# A nanobody against bacterial 50S ribosomal protein L30

The starting design was a 125-residue nanobody (VHH), modelled with its CDR1 lying across a helix and a strand of bacterial 50S ribosomal protein L30. CDR2 touched the same helix, and CDR3 reached from the strand to the neighbouring loops.

Target: MQERVVAKAKKSKKLKITQVRSESGRQEKHRRTLRALGLRHYQHSVVQEDSPTLQGMIRKVSFMLDVQEVEE

Starting nanobody: EVQLVESGGGLVQPGGSLRLSCAASGFLFLAFDMSWVRQAPGKGLEWVATINDDGSKKYYVDSVKGRFTISRDNAKKSLYLQMNSLRAEDTAVYYCARVLGDEGGDPRRNEIQHRGQGTLVTVSS

Structure prediction before any mutation:
Amino acid sequence: MQERVVAKAKKSKKLKITQVRSESGRQEKHRRTLRALGLRHYQHSVVQEDSPTLQGMIRKVSFMLDVQEVEE
Amino acid sequence: EVQLVESGGGLVQPGGSLRLSCAASGFLFLAFDMSWVRQAPGKGLEWVATINDDGSKKYYVDSVKGRFTISRDNAKKSLYLQMNSLRAEDTAVYYCARVLGDEGGDPRRNEIQHRGQGTLVTVSS
Repeated sequence: MQERVVAKAKKSKKLKITQVRSESGRQEKHRRTLRALGLRHYQHSVVQEDSPTLQGMIRKVSFMLDVQEVEE
Repeated sequence: EVQLVESGGGLVQPGGSLRLSCAASGFLFLAFDMSWVRQAPGKGLEWVATINDDGSKKYYVDSVKGRFTISRDNAKKSLYLQMNSLRAEDTAVYYCARVLGDEGGDPRRNEIQHRGQGTLVTVSS
């Protein structure tokens, strides 16, 4: 029972990340970050666990992304 | 789902002040540029102000410079607009918007991805 409280407090939210701008003509550093997010092309979507590492990658290319929290 | 909920509108006399707030949820607020846009009766949307993700850069339409201040609190997922020295021409519905900028781009050209329902500001004697 007591350990359930810790598990509930640590429930990770997931983020649906969609590439909404083409990577064509973008700097290589941004294309690498998109690839690290698992995004391969315009309009591709992935679902990832929220983490500090994920947030850092999102901030680098947020101008190309739509990001929504999802319930899983 | 992405939600943006504006508040703080109302009726105020010319020369008065109002502070608008926007509560954001459903997305990683700290990663995105945010804007206020407004729509006066019978007119199209007008861009008012933009603030970048960490709040270090702020941009304003010329008609509000020196009177309005955009700010954000990323811990509270909130966007604000302090409006001073209000004029009749500031009368409009004000919308909080998540926007998509471009590196080196014009902040008034930012694409609106999501906006709220708006809050009405009326400046009248």

Numbering runs sequentially along each chain, not by an antibody scheme. The helix included target Q55, I58 and R59, the strand ran through target L65 to E69, and the loops presented target R21, R26, S62 and F63. All structures and binding changes here were computed from predicted interfaces, not measured.

## The strand and the helix beside it

The first variant combined F32L in CDR1 with R98K in CDR3. Binder F32 had rested against target S62 and V67, while R98 formed a salt bridge with target D66 and a hydrogen bond to the V67 backbone. Computed binding went down against the starting design, which remained the baseline. The model could not place the variant reliably. Leucine offers less surface than phenylalanine, and lysine has fewer hydrogen-bond donors than arginine, so either mutation could have contributed.

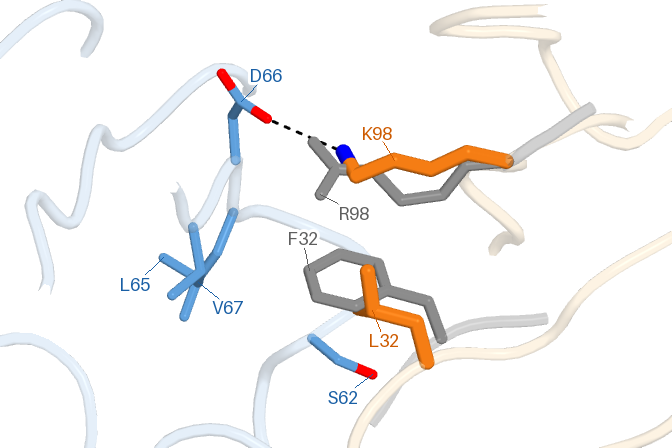
Binder R98K and F32L beside target S62, L65, D66 and V67, with old side chains gray, new ones orange and target residues blue. Here and below, any dashes link polar atoms that lie close in one sampled model; the text goes by what most predictions agree on, which may be fewer bonds.

Next, F32Y was paired with D53F in CDR2. This added a hydroxyl to the ring lying on target S62 and V67, and replaced an aspartate that had formed a salt bridge with target R59. Predicted binding was weaker. With no dependable pose to inspect, a poorly accommodated hydroxyl and a lost charge pair both remained possible causes.

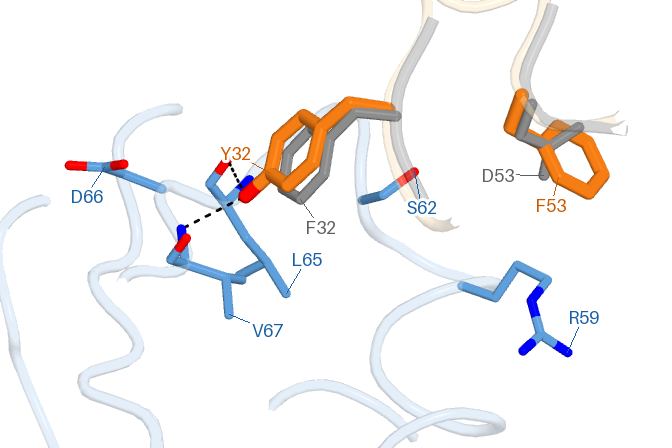
Binder F32Y and D53F with target R59, S62, L65, D66 and V67.

F32L was then tried alone, changing just the side chain against target S62 and V67. Computed binding dropped, and the binding mode was again uncertain. Leucine was therefore unfavorable even with R98 intact, which suggests that a flat aromatic ring fits this spot better than a smaller, branched side chain.

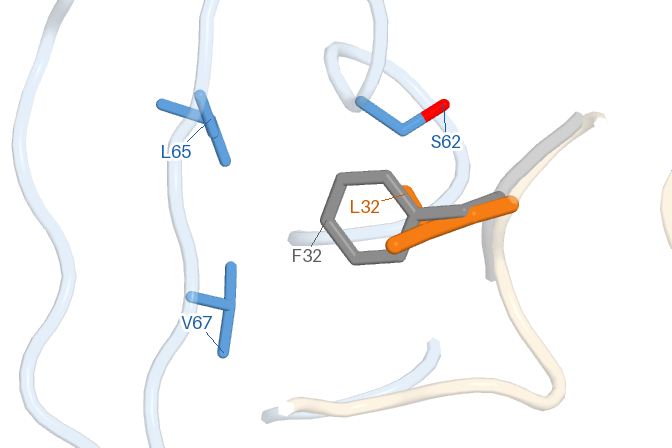
Binder F32L with target S62, L65 and V67.

D53E lengthened the binder's acidic partner for target R59 by one methylene. The variant had weaker predicted binding and no convincing placement. Since the charge was unchanged, the position of the carboxylate probably mattered as well.

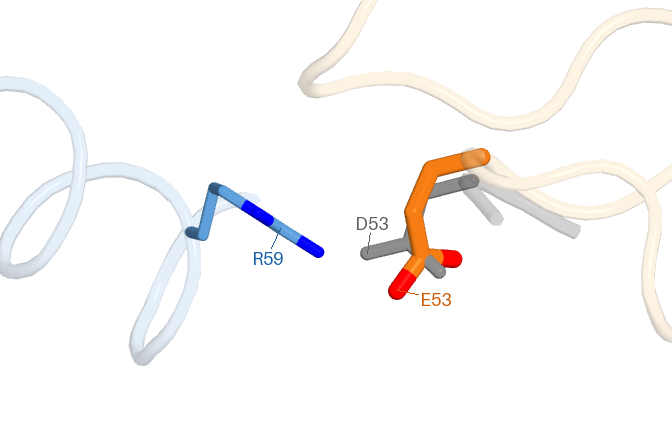
Binder D53E with target R59.

In CDR3, Q113Y replaced a glutamine that had hydrogen-bonded to the backbone of target L65. Computed binding went up, and this variant became the baseline. The tyrosine lay against target V20 and D66, where its broad ring plausibly covered more surface than glutamine had.

Contacts also shifted elsewhere. Binder L28 gained packing and a backbone hydrogen bond with target V67, and F32 reached target L65. Meanwhile, binder R98 lost its bond to the V67 backbone and L100 left target F63. Some of the benefit may have come from this resettling.

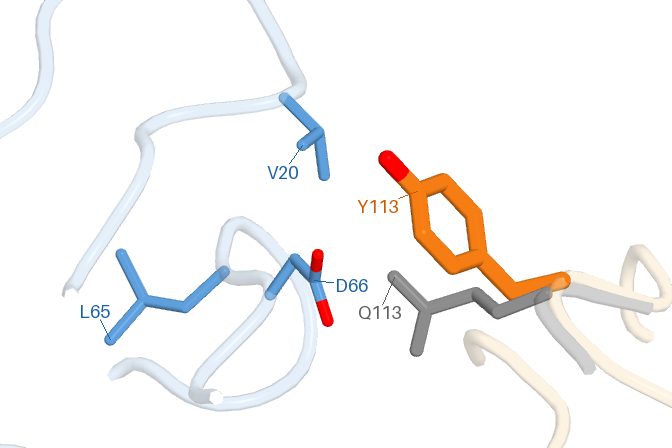
Binder Q113Y with target V20, L65 and D66.

On that background came D54W in CDR2 and H114R in CDR3. Binder D54 had only grazed target R59, and H114 had barely reached target D66. Predicted binding was stronger, so both mutations joined Q113Y in the baseline. W54 now packed against R59 and R114 formed a salt bridge with D66, although binder F32 lost contact with target L65. An indole is a good partner for arginine's flat, charged end, and arginine complements aspartate, but this variant could not show which mutation mattered more.

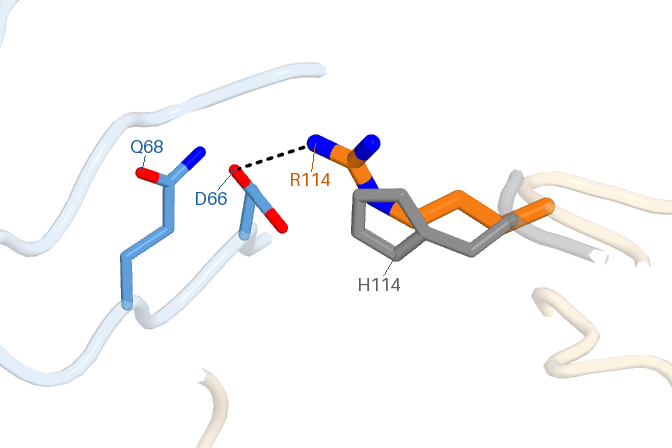
Binder H114R with target D66 and Q68.

## The helix face

D53Y put an aromatic ring in place of the binder's salt bridge to target R59. Computed binding went down sharply. The tyrosine did lie against R59, but binder W54 no longer did, and binder L30 lost a backbone hydrogen bond to that arginine. Binder L100 also moved from target R21 to V20, and F32 regained target L65. The likely reading is that aspartate held R59 where its other partners could use it, which a ring could not do.

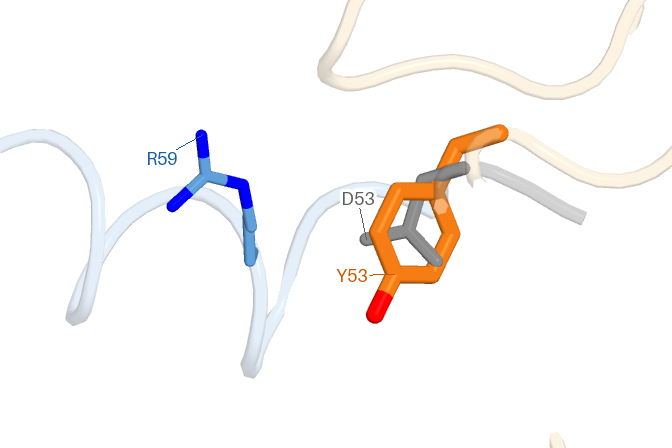
Binder D53Y with target R59.

L28F enlarged a CDR1 leucine that sat among target L15, Q55, I58 and V67 and shared a backbone hydrogen bond with V67. Predicted binding was much weaker, and no trustworthy pose emerged. This largely hydrophobic patch between helix and sheet may have room for leucine but not for a rigid, bulkier ring.

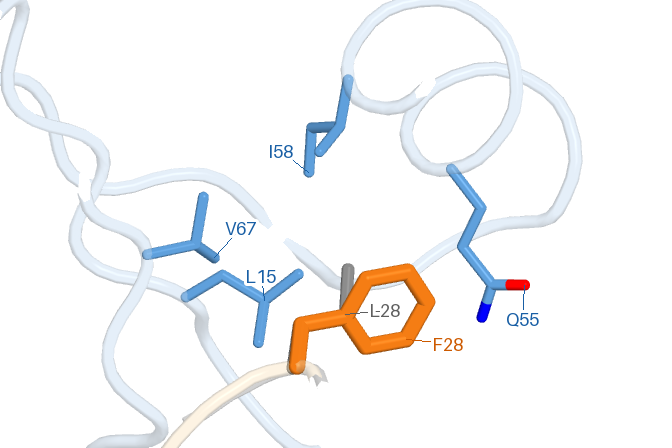
Binder L28F with target L15, Q55, I58 and V67.

## The basic patch facing CDR3

E111Y changed a binder glutamate that formed a salt bridge with target R21 in the baseline. Computed binding fell. The tyrosine hardly touched R21, so the variant seems to have given up a charge pair without gaining useful packing.

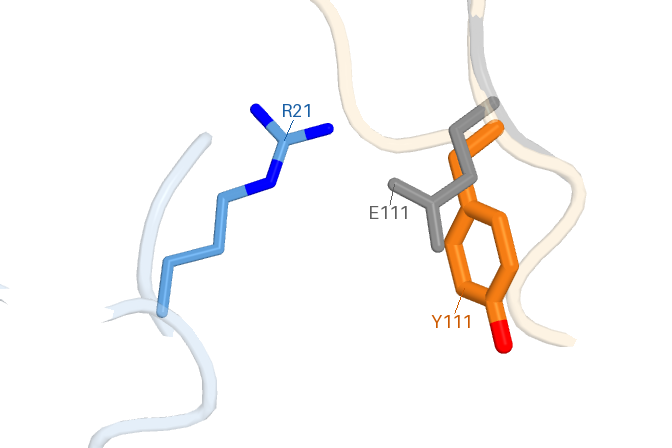
Binder E111Y with target R21.

Elsewhere in CDR3, E103F replaced a glutamate that hydrogen-bonded to target H30. The result was far weaker predicted binding. The phenylalanine found no consistent partner, and target R21 lost both its packing with binder L100 and its hydrogen bond with the G101 backbone. E103 may therefore have helped hold this stretch of the loop against the target.

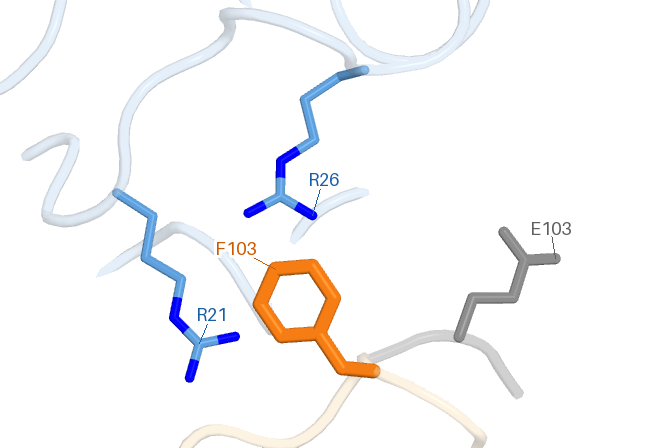
Binder E103F with target R21 and R26, the old binder superimposed on the new pose.

## Target E69 and R59

G26K added a long, positive side chain at a CDR1 position whose backbone hydrogen-bonded to the backbone of target E69. Computed binding rose, and G26K was carried forward with Q113Y, D54W and H114R. The backbone bond persisted and binder F32 regained target L65. However, binder V2 left target Q68, L28 left target Q55, and R114 lost its salt bridge with target D66. These contacts do not readily explain the gain. General attraction to the acidic strand is conceivable, but the lysine showed no salt bridge.

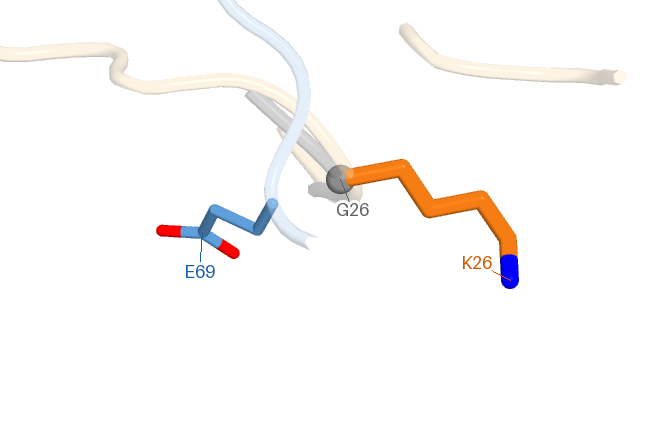
Binder G26K with target E69.

D53F was now tested by itself, replacing the aspartate paired with target R59. Predicted binding was much weaker than the new baseline's. The ring rested on R59, but binder L30 lost its backbone bond to that residue and its packing on target Q55, while L28 lost target L15. Together with the glutamate and tyrosine results, this pointed to a need for both negative charge and a short side chain.

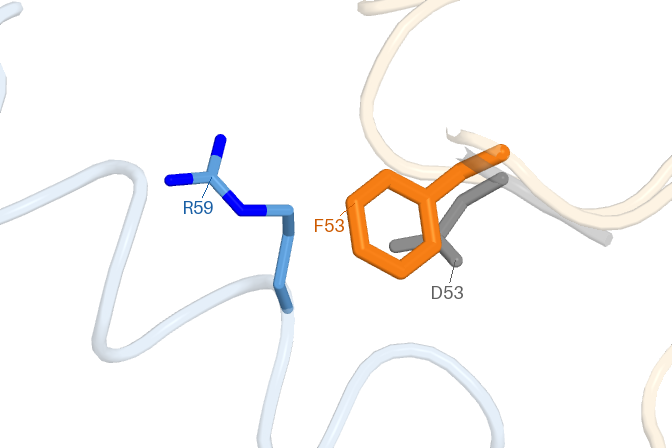
Binder D53F with target R59.

## Around target V20, R21 and F63

G101H was combined with E111Y. Both original residues had engaged target R21, G101 through its backbone and E111 through a salt bridge. Computed binding went down. H101 kept the backbone bond and, along with binder E103, touched target F63. Y111 only brushed R21, and binder D102 lost its salt bridge with target R26. E111Y had been unfavorable alone on an earlier baseline and might account for the result, leaving histidine's own effect unknown.

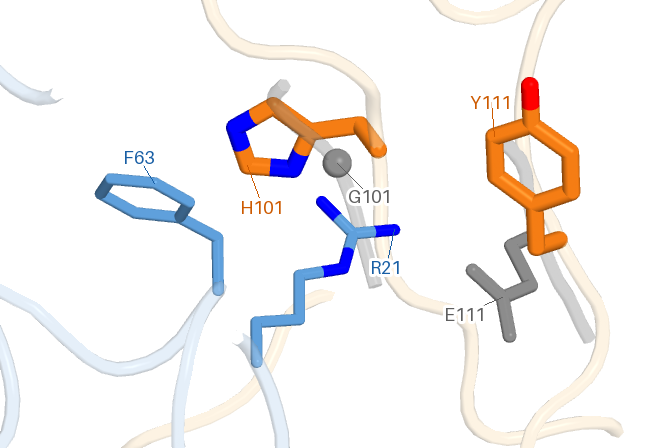
Binder G101H and E111Y with target R21 and F63.

Another variant paired G101L with Y113L. Binder G101 had made its backbone bond to target R21, while Y113 packed against target V20 and D66 and hydrogen-bonded to D66. Computed binding fell steeply. L101 made only glancing contact with target R21 and F63, and L113 kept just the packing on D66.

Binder V2, L28 and R114 recovered their earlier contacts with target Q68, Q55 and D66, respectively, but L28, L30 and E103 lost contacts with target L15, Q55 and Q27. Losing the backbone bond and losing the tyrosine's reach were both plausible causes, and they could not be separated.

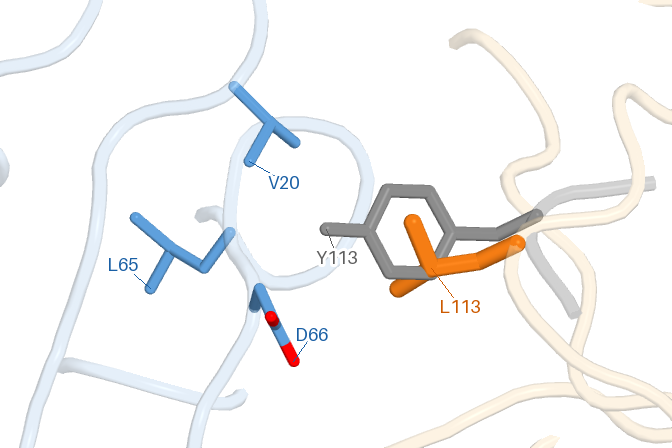
Binder Y113L with target V20, L65 and D66.

## The CDR1 and CDR2 side

A31D introduced a charge at a small CDR1 residue whose backbone hydrogen-bonded to target S62. Predicted binding became far weaker, and the variant could not be positioned with confidence. Alanine probably sat too close to the target to be swapped for a carboxylate, which needs more room and is costly to shield from water.

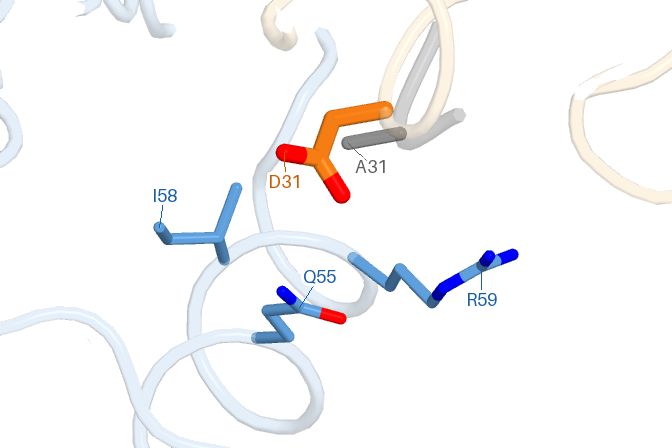
Binder A31D with target Q55, I58 and R59, the variant superimposed on the earlier design's pose.

K26G and W54D together restored two starting residues. Binder K26 had shared a backbone bond with target E69, and W54 had lain against target R59. Computed binding went down, so the baseline stood. G26 kept the backbone bond, but D54 scarcely reached R59. Binder V2 regained target Q68, L28 traded target L15 for Q55, and binder L30 and F32 lost target Q55 and L65, respectively. The outcome agreed with the earlier gain from G26K, although it did not isolate the contribution of W54.

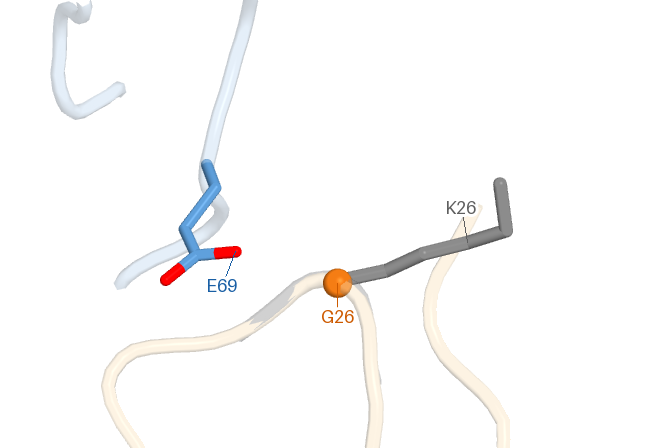
Binder K26G with target E69.

## The whole interface

The best design carried G26K, D54W, Q113Y and H114R. Its interface was modelled with confidence, and its predicted binding was much stronger than that of the starting design.

Final nanobody: EVQLVESGGGLVQPGGSLRLSCAASKFLFLAFDMSWVRQAPGKGLEWVATINDWGSKKYYVDSVKGRFTISRDNAKKSLYLQMNSLRAEDTAVYYCARVLGDEGGDPRRNEIYRRGQGTLVTVSS

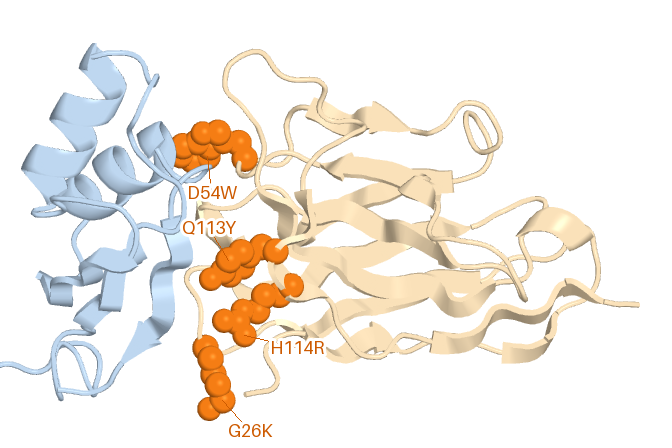
The final complex, with the target pale blue, the binder pale orange and the side chains that differ from the start as orange spheres.

Across the target's helix and strand, the predictions favored a closely fitting, nonpolar CDR1: leucine at binder position 28, alanine at 31 and phenylalanine at 32, with backbone hydrogen bonds to target S62, V67 and E69. Target R59 was best served by aspartate at 53. In CDR3, the favored design kept acidic residues at 102, 103 and 111 facing target R26, H30 and R21, along with the G101 backbone bond to R21 and the R98 salt bridge to target D66.

Tyrosine at 113, lying over target V20 and D66, and lysine at 26 each strengthened predicted binding. Tryptophan at 54 and arginine at 114 were supported only as a pair. The predictions argued against a larger ring at 28, an acid at 31, leucine at 32, a longer acid at 53, and aromatic replacements for the engaged acids at 53, 103 and 111.